Tuning a minibinder against a GyrI-like domain

A tryptophan in a loop marks the binding site on this target, a GyrI-like domain-containing protein from Actinomycetes. The site also includes loop prolines, hydrophobic strand residues and a helical stretch bearing acidic side chains. All structures and binding outcomes described here were computed, and none has been tested experimentally.

Target sequence, possibly one domain of the protein: MPQIIELPERPYVGVRRTITMTTFGLVADRIGEIIGWLAERGVPIAGAPFLRYESIDLAADRLVVQAGVPVPEPVEAEGDLFAATLPAGRYATVTHHGHPDELRHVIESLLKWGAEQGLEWDMTEKDGAEHWGCRLELFQTDPRVEPDPHNWDTDLQFRLA

Starting 63-residue minibinder: QLYKVSPKILSALRKLFPAKHFDYFLNLFQKFAEKNKDKGYSEDELVENFYNLAAWSLQFYYR

Modelled complex:
Amino acid sequence: MPQIIELPERPYVGVRRTITMTTFGLVADRIGEIIGWLAERGVPIAGAPFLRYESIDLAADRLVVQAGVPVPEPVEAEGDLFAATLPAGRYATVTHHGHPDELRHVIESLLKWGAEQGLEWDMTEKDGAEHWGCRLELFQTDPRVEPDPHNWDTDLQFRLA
Amino acid sequence: QLYKVSPKILSALRKLFPAKHFDYFLNLFQKFAEKNKDKGYSEDELVENFYNLAAWSLQFYYR
Repeated sequence: MPQIIELPERPYVGVRRTITMTTFGLVADRIGEIIGWLAERGVPIAGAPFLRYESIDLAADRLVVQAGVPVPEPVEAEGDLFAATLPAGRYATVTHHGHPDELRHVIESLLKWGAEQGLEWDMTEKDGAEHWGCRLELFQTDPRVEPDPHNWDTDLQFRLA
Repeated sequence: QLYKVSPKILSALRKLFPAKHFDYFLNLFQKFAEKNKDKGYSEDELVENFYNLAAWSLQFYYR
């Protein structure tokens, strides 16, 4: 069931790419690289890896998306990796327990629920594209520990205005 | 140029990655293995280290 929660600023290391609906691998395949990069430096992760959607332009088939790995404290990053923080604020949240092919419907349901509650998303529309302050998909299940995707937990966290 | 994948590695990769996208992950493994060829990894370690890196992206290849 969707909830509204208050979350603090959360530091992370990320990478940003402009992708299409068929090239998520350009950013998603970097999650393991970031985890490994942190491990080499003795930096523990502080939570689930995630995707952060900055902009969504479905008509142009263009999305600006980050892959991110939370850390306990800010770290100095290198190359195309960067250090940033997820903004503090109110978030509409829901946990999906199940196969990733269901996630589109879960997203649609959360957006519909927000509208029904009279909520405003931290999002602005410009030139046919949505620009989100913080729209997250968090991968709570380690696929190495639980290989059956029907048992995975994926959290959505969409920041409110 | 490309890392030569043994039958043991091939069998292990087939168990870990979805059949629909197997050729993609095999290619990605070969690139990973080539980059790490001088690190002295056994075949089991090479597969394990690759899976640790690649498993997190499975979310998107099951969609």

The binder engaged mainly through its third helix, home to every mutation below unless stated otherwise. Its W56 lay among target I31, I35, P49 and T141 to P143, while Q59 and F60 met target aromatic rings. Binder Y24, S57 and Y61 hydrogen-bonded to target D29, and the binder's terminal R63 formed a salt bridge with target E137. Each round mutated the parent sequence, meaning the highest-ranked binder up to that point.

Round 1 introduced Q59P and F60I, which were predicted to boost binding greatly. Proline kept glutamine's contacts with target F139 and W152. Isoleucine stayed against target F24, A28 and L51 but left F139. Compact nonpolar side chains may have suited this hydrophobic surface, though neither mutation could be credited alone. Both were carried forward.

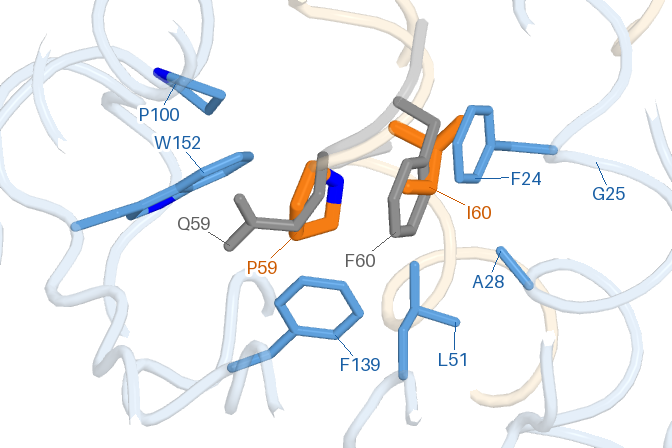
F60I and Q59P near target F24, L51, F139 and W152, with old side chains gray, new ones orange and target residues blue. Here and below, any dashes link polar atoms that lie close in one sampled model; only those that persist from model to model count as bonds in the text.

In round 2, N52S with Y61F ranked lower, so the parent sequence stood. Serine still touched target R144 but lost asparagine's hydrogen bond to it. Phenylalanine, lacking tyrosine's hydroxyl, traded the bond to target D29 for contact with G25 and A28, and binder S57 also lost its bond to D29. The missing polar interactions probably outweighed the new packing.

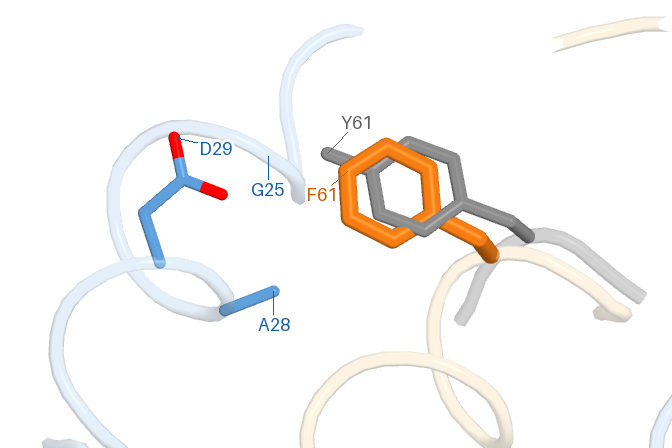
Y61F beside target G25, A28 and D29.

Round 3 paired A55S with P59Q, and the calculation strongly disfavored it. The more polar serine kept target P143 but lost R144, while glutamine touched target F139 and W152 just as proline had. These modest contact changes did not explain so large a drop.

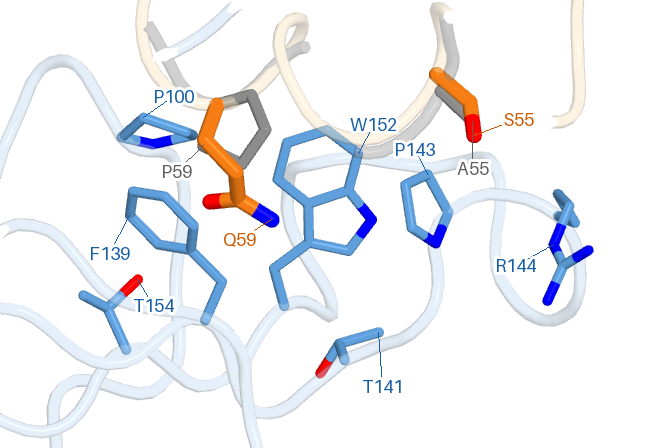
P59Q and A55S with target F139, P143, R144 and W152.

Y51H and R63V, in round 4, were predicted to diminish binding. Histidine remained against target R144 but lacked tyrosine's hydrogen bond to the target P143 backbone. In the binder's terminal loop, valine preserved contact with target P100 but had no charge to pair with E137. Either loss could have mattered.

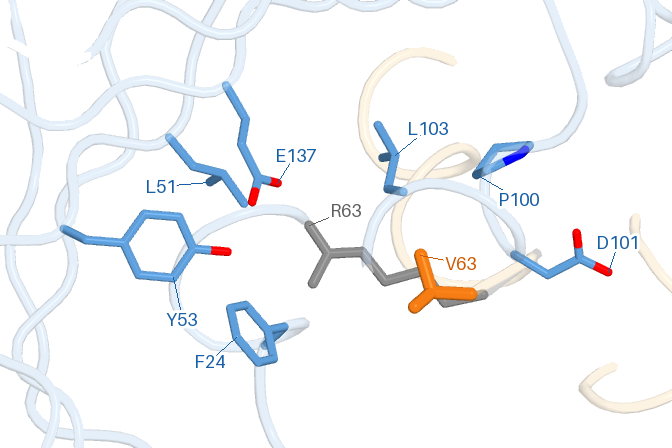
R63V among target F24, P100, L103 and E137.

Round 5 combined S11A in the first helix with L28K in the second, giving what was expected to be a stronger binder. Position 11 had no lasting target contact before or after. Leucine had only grazed target D29, whereas the positively charged lysine formed a salt bridge with it. That pairing was a plausible source of the gain, although alanine may also have steadied its helix. Both mutations entered the parent sequence.

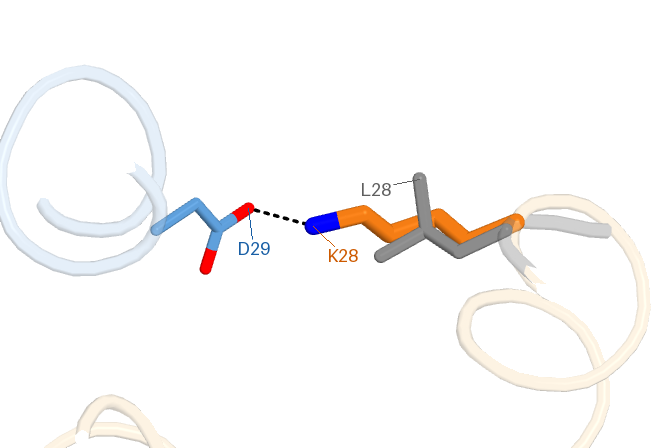
L28K next to target D29.

Round 6 brought F32W, in the second helix, and P59H, and the design ranked higher. Neither residue at position 32 consistently reached the target. Histidine retained proline's contacts with target F139 and W152, added P143 and hydrogen-bonded to the T141 backbone. A ring with polar nitrogens seemed suited to aromatic neighbors beside an accessible backbone, though its effect was not isolated. Binder I60 also gained contact with target L51 and F139, while binder S57 let go of target D29. This design became the parent sequence.

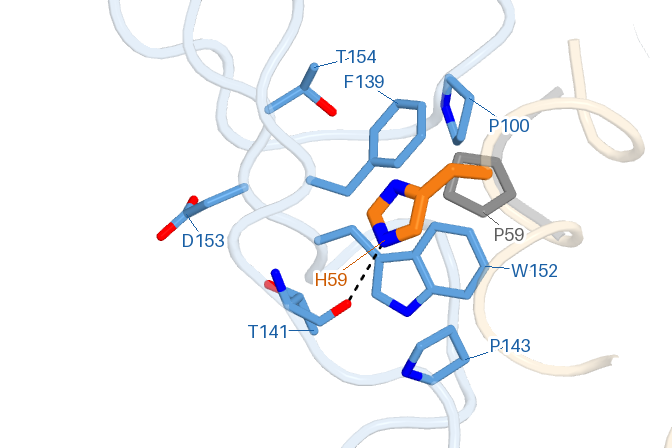
P59H with target F139, T141, P143 and W152.

With H59Q and I60F, round 7 restored two starting residues and ranked far lower. Glutamine gave up target P143 and the backbone bond to T141. Phenylalanine touched the same target residues as isoleucine, so any penalty there may have come from shape. The result echoed round 1, where replacing this same pair had been favored.

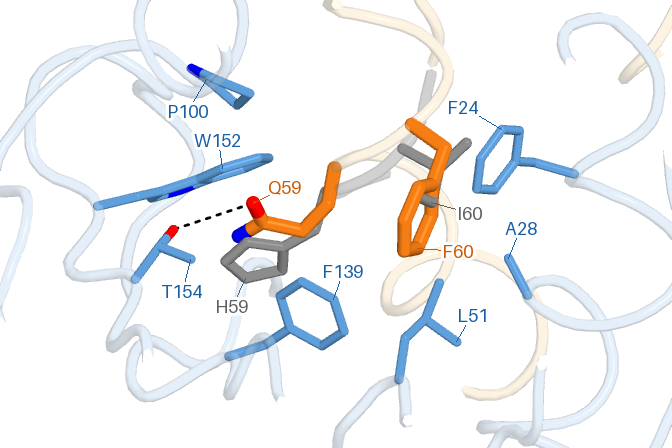
H59Q and I60F near target F24, L51, F139 and W152.

Round 8 tested A55L and H59R, a combination predicted to diminish binding sharply. Leucine added target P143 to alanine's contact with R144. Arginine left P143 but kept the bond to target T141 and made others to D153 and T154. Meanwhile, binder Y51 lost its backbone bond and binder W56 lost target F139. The longer side chains may have gained their contacts at their neighbors' expense.

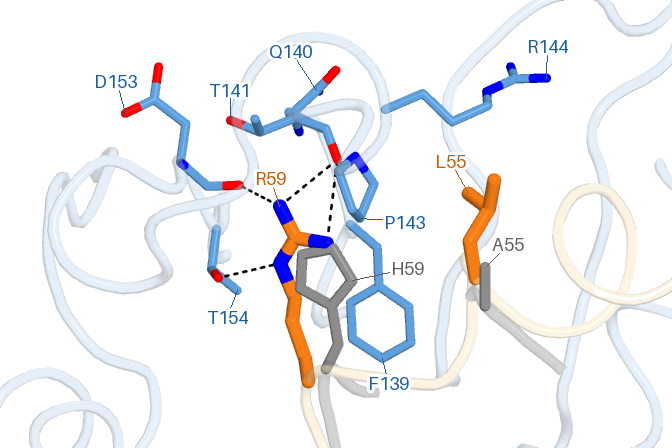
H59R and A55L with target T141, P143, R144, D153 and T154.

The round 9 variant, S57T with L58E, was expected to be a much weaker binder. Threonine exchanged serine's contact with target A28 for a hydrogen bond to D29, while binder Y61 lost its own bond there. Glutamate only brushed target P143, where leucine had rested, and W152. Binder I60 also withdrew from target L51 and F139. A charge beside nonpolar rings, or a branched residue shifting the helix, could have been responsible.

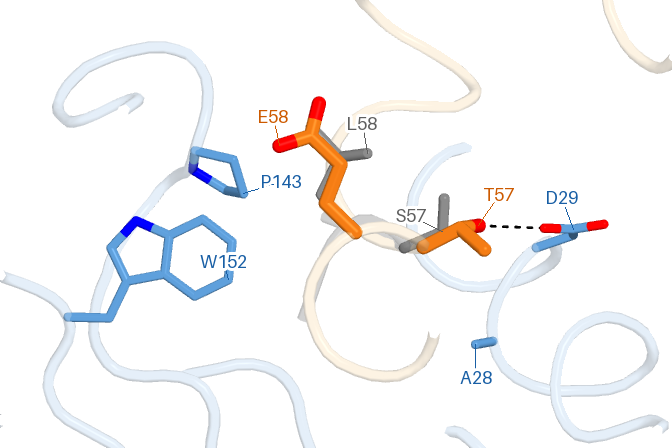
S57T and L58E beside target A28, D29, P143 and W152.

Round 10 made Y51I and L53F and was heavily disfavored by the calculation. Isoleucine still met target R144 but had no hydroxyl for the P143 backbone. Phenylalanine lay over target G32 and E33 as leucine had, adding bulk without new partners. The lost hydrogen bond was the clearest candidate for the cost.

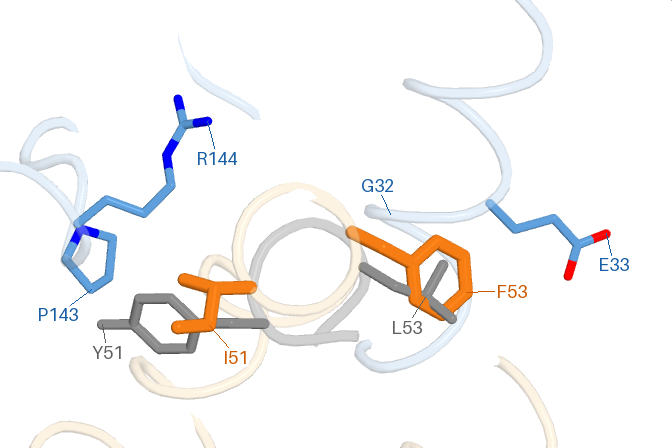
L53F and Y51I with target G32, E33, P143 and R144.

L58F and R63E followed in round 11 and ranked far below the parent sequence. Phenylalanine simply kept leucine's contact with target P143. Reversing the terminal charge removed the contact with target P100 and the salt bridge to E137, and placed glutamate near target D101, where repulsion was likely. Binder Y51 and I60 lost interactions too.

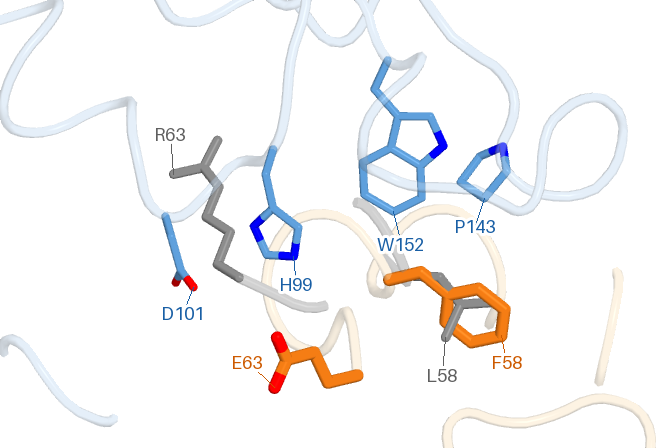
R63E and L58F near target H99, D101, P143 and W152, with the old binder overlaid on the new pose.

In round 12, Y61I and R63L were predicted to diminish binding substantially. Isoleucine made no lasting contact where tyrosine had bonded to target D29. Leucine found target F24 and, through its backbone, R104, but gave up E137 and P100. Between them, binder Y62 lost target P149 and W152. Hydrocarbon side chains apparently could not replace the polar anchors at this end.

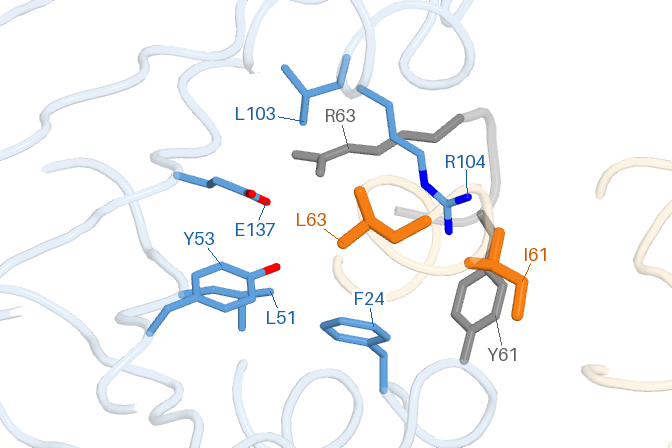
R63L and Y61I with target F24, R104 and E137, the old binder superimposed on the new pose.

Round 13 joined L53Y to H59Q, and the calculation disfavored it by a wide margin. Tyrosine covered the same target G32 and E33 as leucine. Glutamine bonded to target T154 but lost T141 and P143, and binder W56 parted from target F139, T141 and P143. Every return to glutamine at position 59 had now fared badly, which suggested a poor fit, although another mutation always came with it.

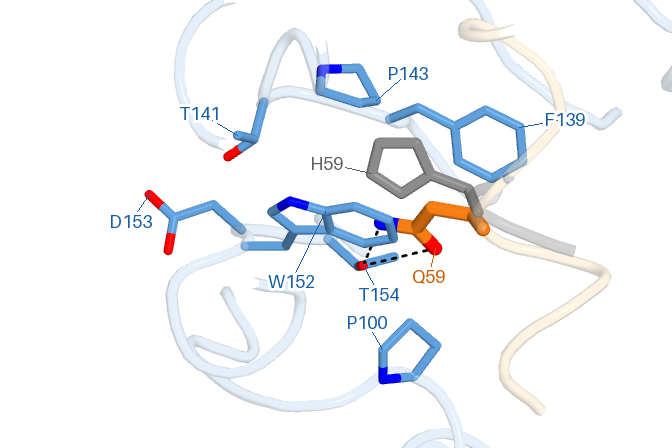
H59Q among target F139, T141, P143, W152 and T154.

K28M and I60L gave round 14 a design expected to be a weaker binder. Methionine touched target D29 but, being neutral, could not keep the salt bridge. Leucine preserved isoleucine's contacts with target F24, A28, L51 and F139. The lost charge was the simpler explanation and agreed with round 5, though altered branching might have contributed.

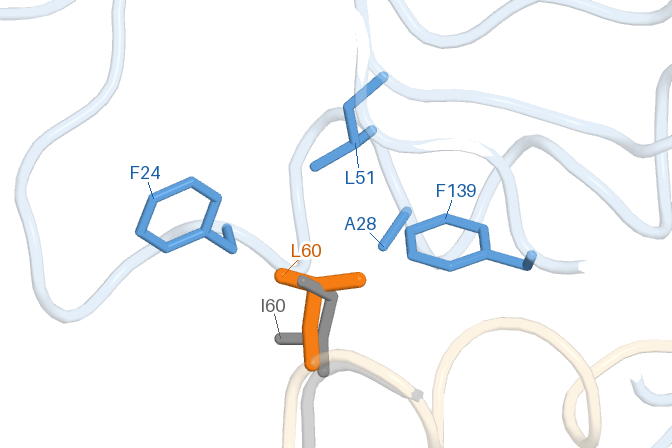
I60L against target F24, A28, L51 and F139.

Round 15, with L58A and H59Y, ranked much lower. Alanine touched target W152 instead of P143. Tyrosine reproduced histidine's contacts, including the bond to target T141, so that bond alone did not ensure a high rank. Binder I60 slipped off target F139, perhaps because the larger ring or the trimmed neighbor changed how the helix sat.

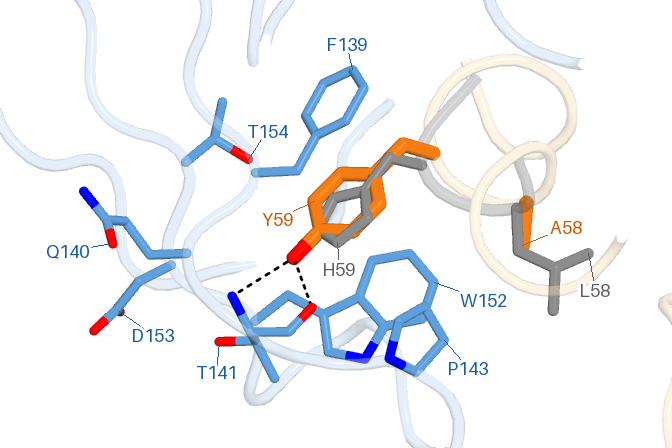
H59Y and L58A with target F139, T141, P143 and W152.

For round 16, N52D and W56V were predicted to diminish binding. Aspartate turned the hydrogen bond with target R144 into a salt bridge. Valine kept target I31, P49 and F139 but lost I35 and the stretch from T141 to P143. The new charge pair apparently did not make up for the reach of tryptophan's broad ring.

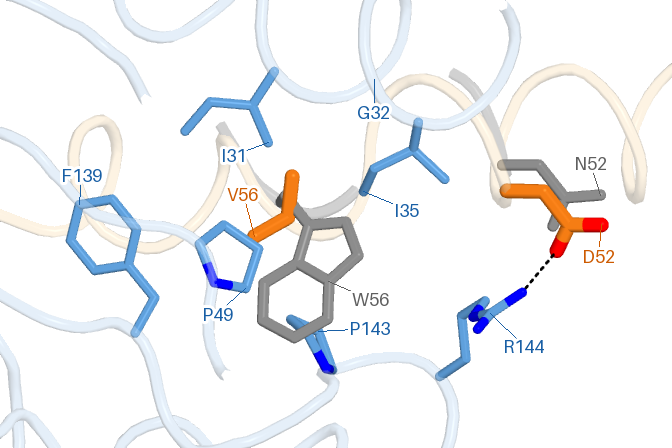
W56V and N52D near target I31, I35, P49, F139 and R144.

Round 17 introduced Y51S and I60V, which the calculation strongly disfavored. Serine lost the bond to the target P143 backbone and scarcely reached R144. Valine, a carbon smaller than isoleucine, held target F24 and A28 but not L51 or F139. Both side chains seemed too short for their sites.

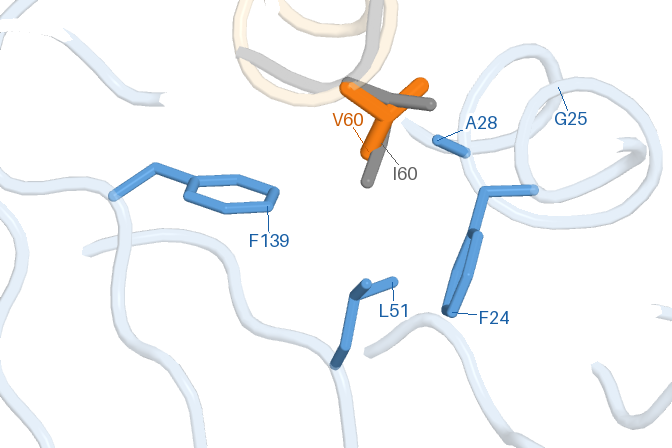
I60V beside target F24, A28, L51 and F139.

The best design overall came from round 6. It carried S11A, L28K, F32W, Q59H and F60I relative to the start, ranked far higher than that design, and had a confidently predicted interface.

Final sequence: QLYKVSPKILAALRKLFPAKHFDYFLNKFQKWAEKNKDKGYSEDELVENFYNLAAWSLHIYYR

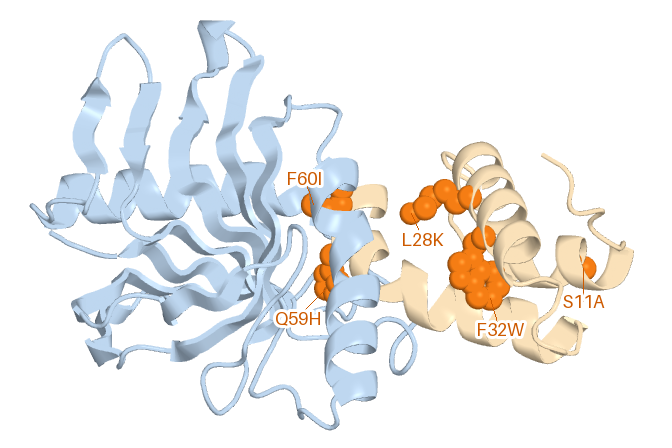
The final complex, with the target pale blue, the binder pale orange and side chains that differ from the start as orange spheres.

Because mutations came in pairs, preferences at single positions remained inferences. The predictions favored a helix with a closely fitted center: tryptophan at binder position 56 spanning target I35 and P143, histidine at 59 meeting target F139, W152 and the T141 backbone, and isoleucine at 60 against target F24, A28 and L51. Proline at 59 also appeared in a favored design. Binder L53, A55, L58 and Y62 supplied the surrounding packing.

Around that center, the predictions favored specific polar partners: lysine at binder position 28 and tyrosine at 61 for target D29, tyrosine at 51 for the target P143 backbone, asparagine at 52 for target R144, and arginine at 63 for target E137. They disfavored binders that removed these interactions, shrank 56 or 60, enlarged 53 or 55, placed glutamine, arginine or tyrosine at 59, or put a negative charge at 58 or 63.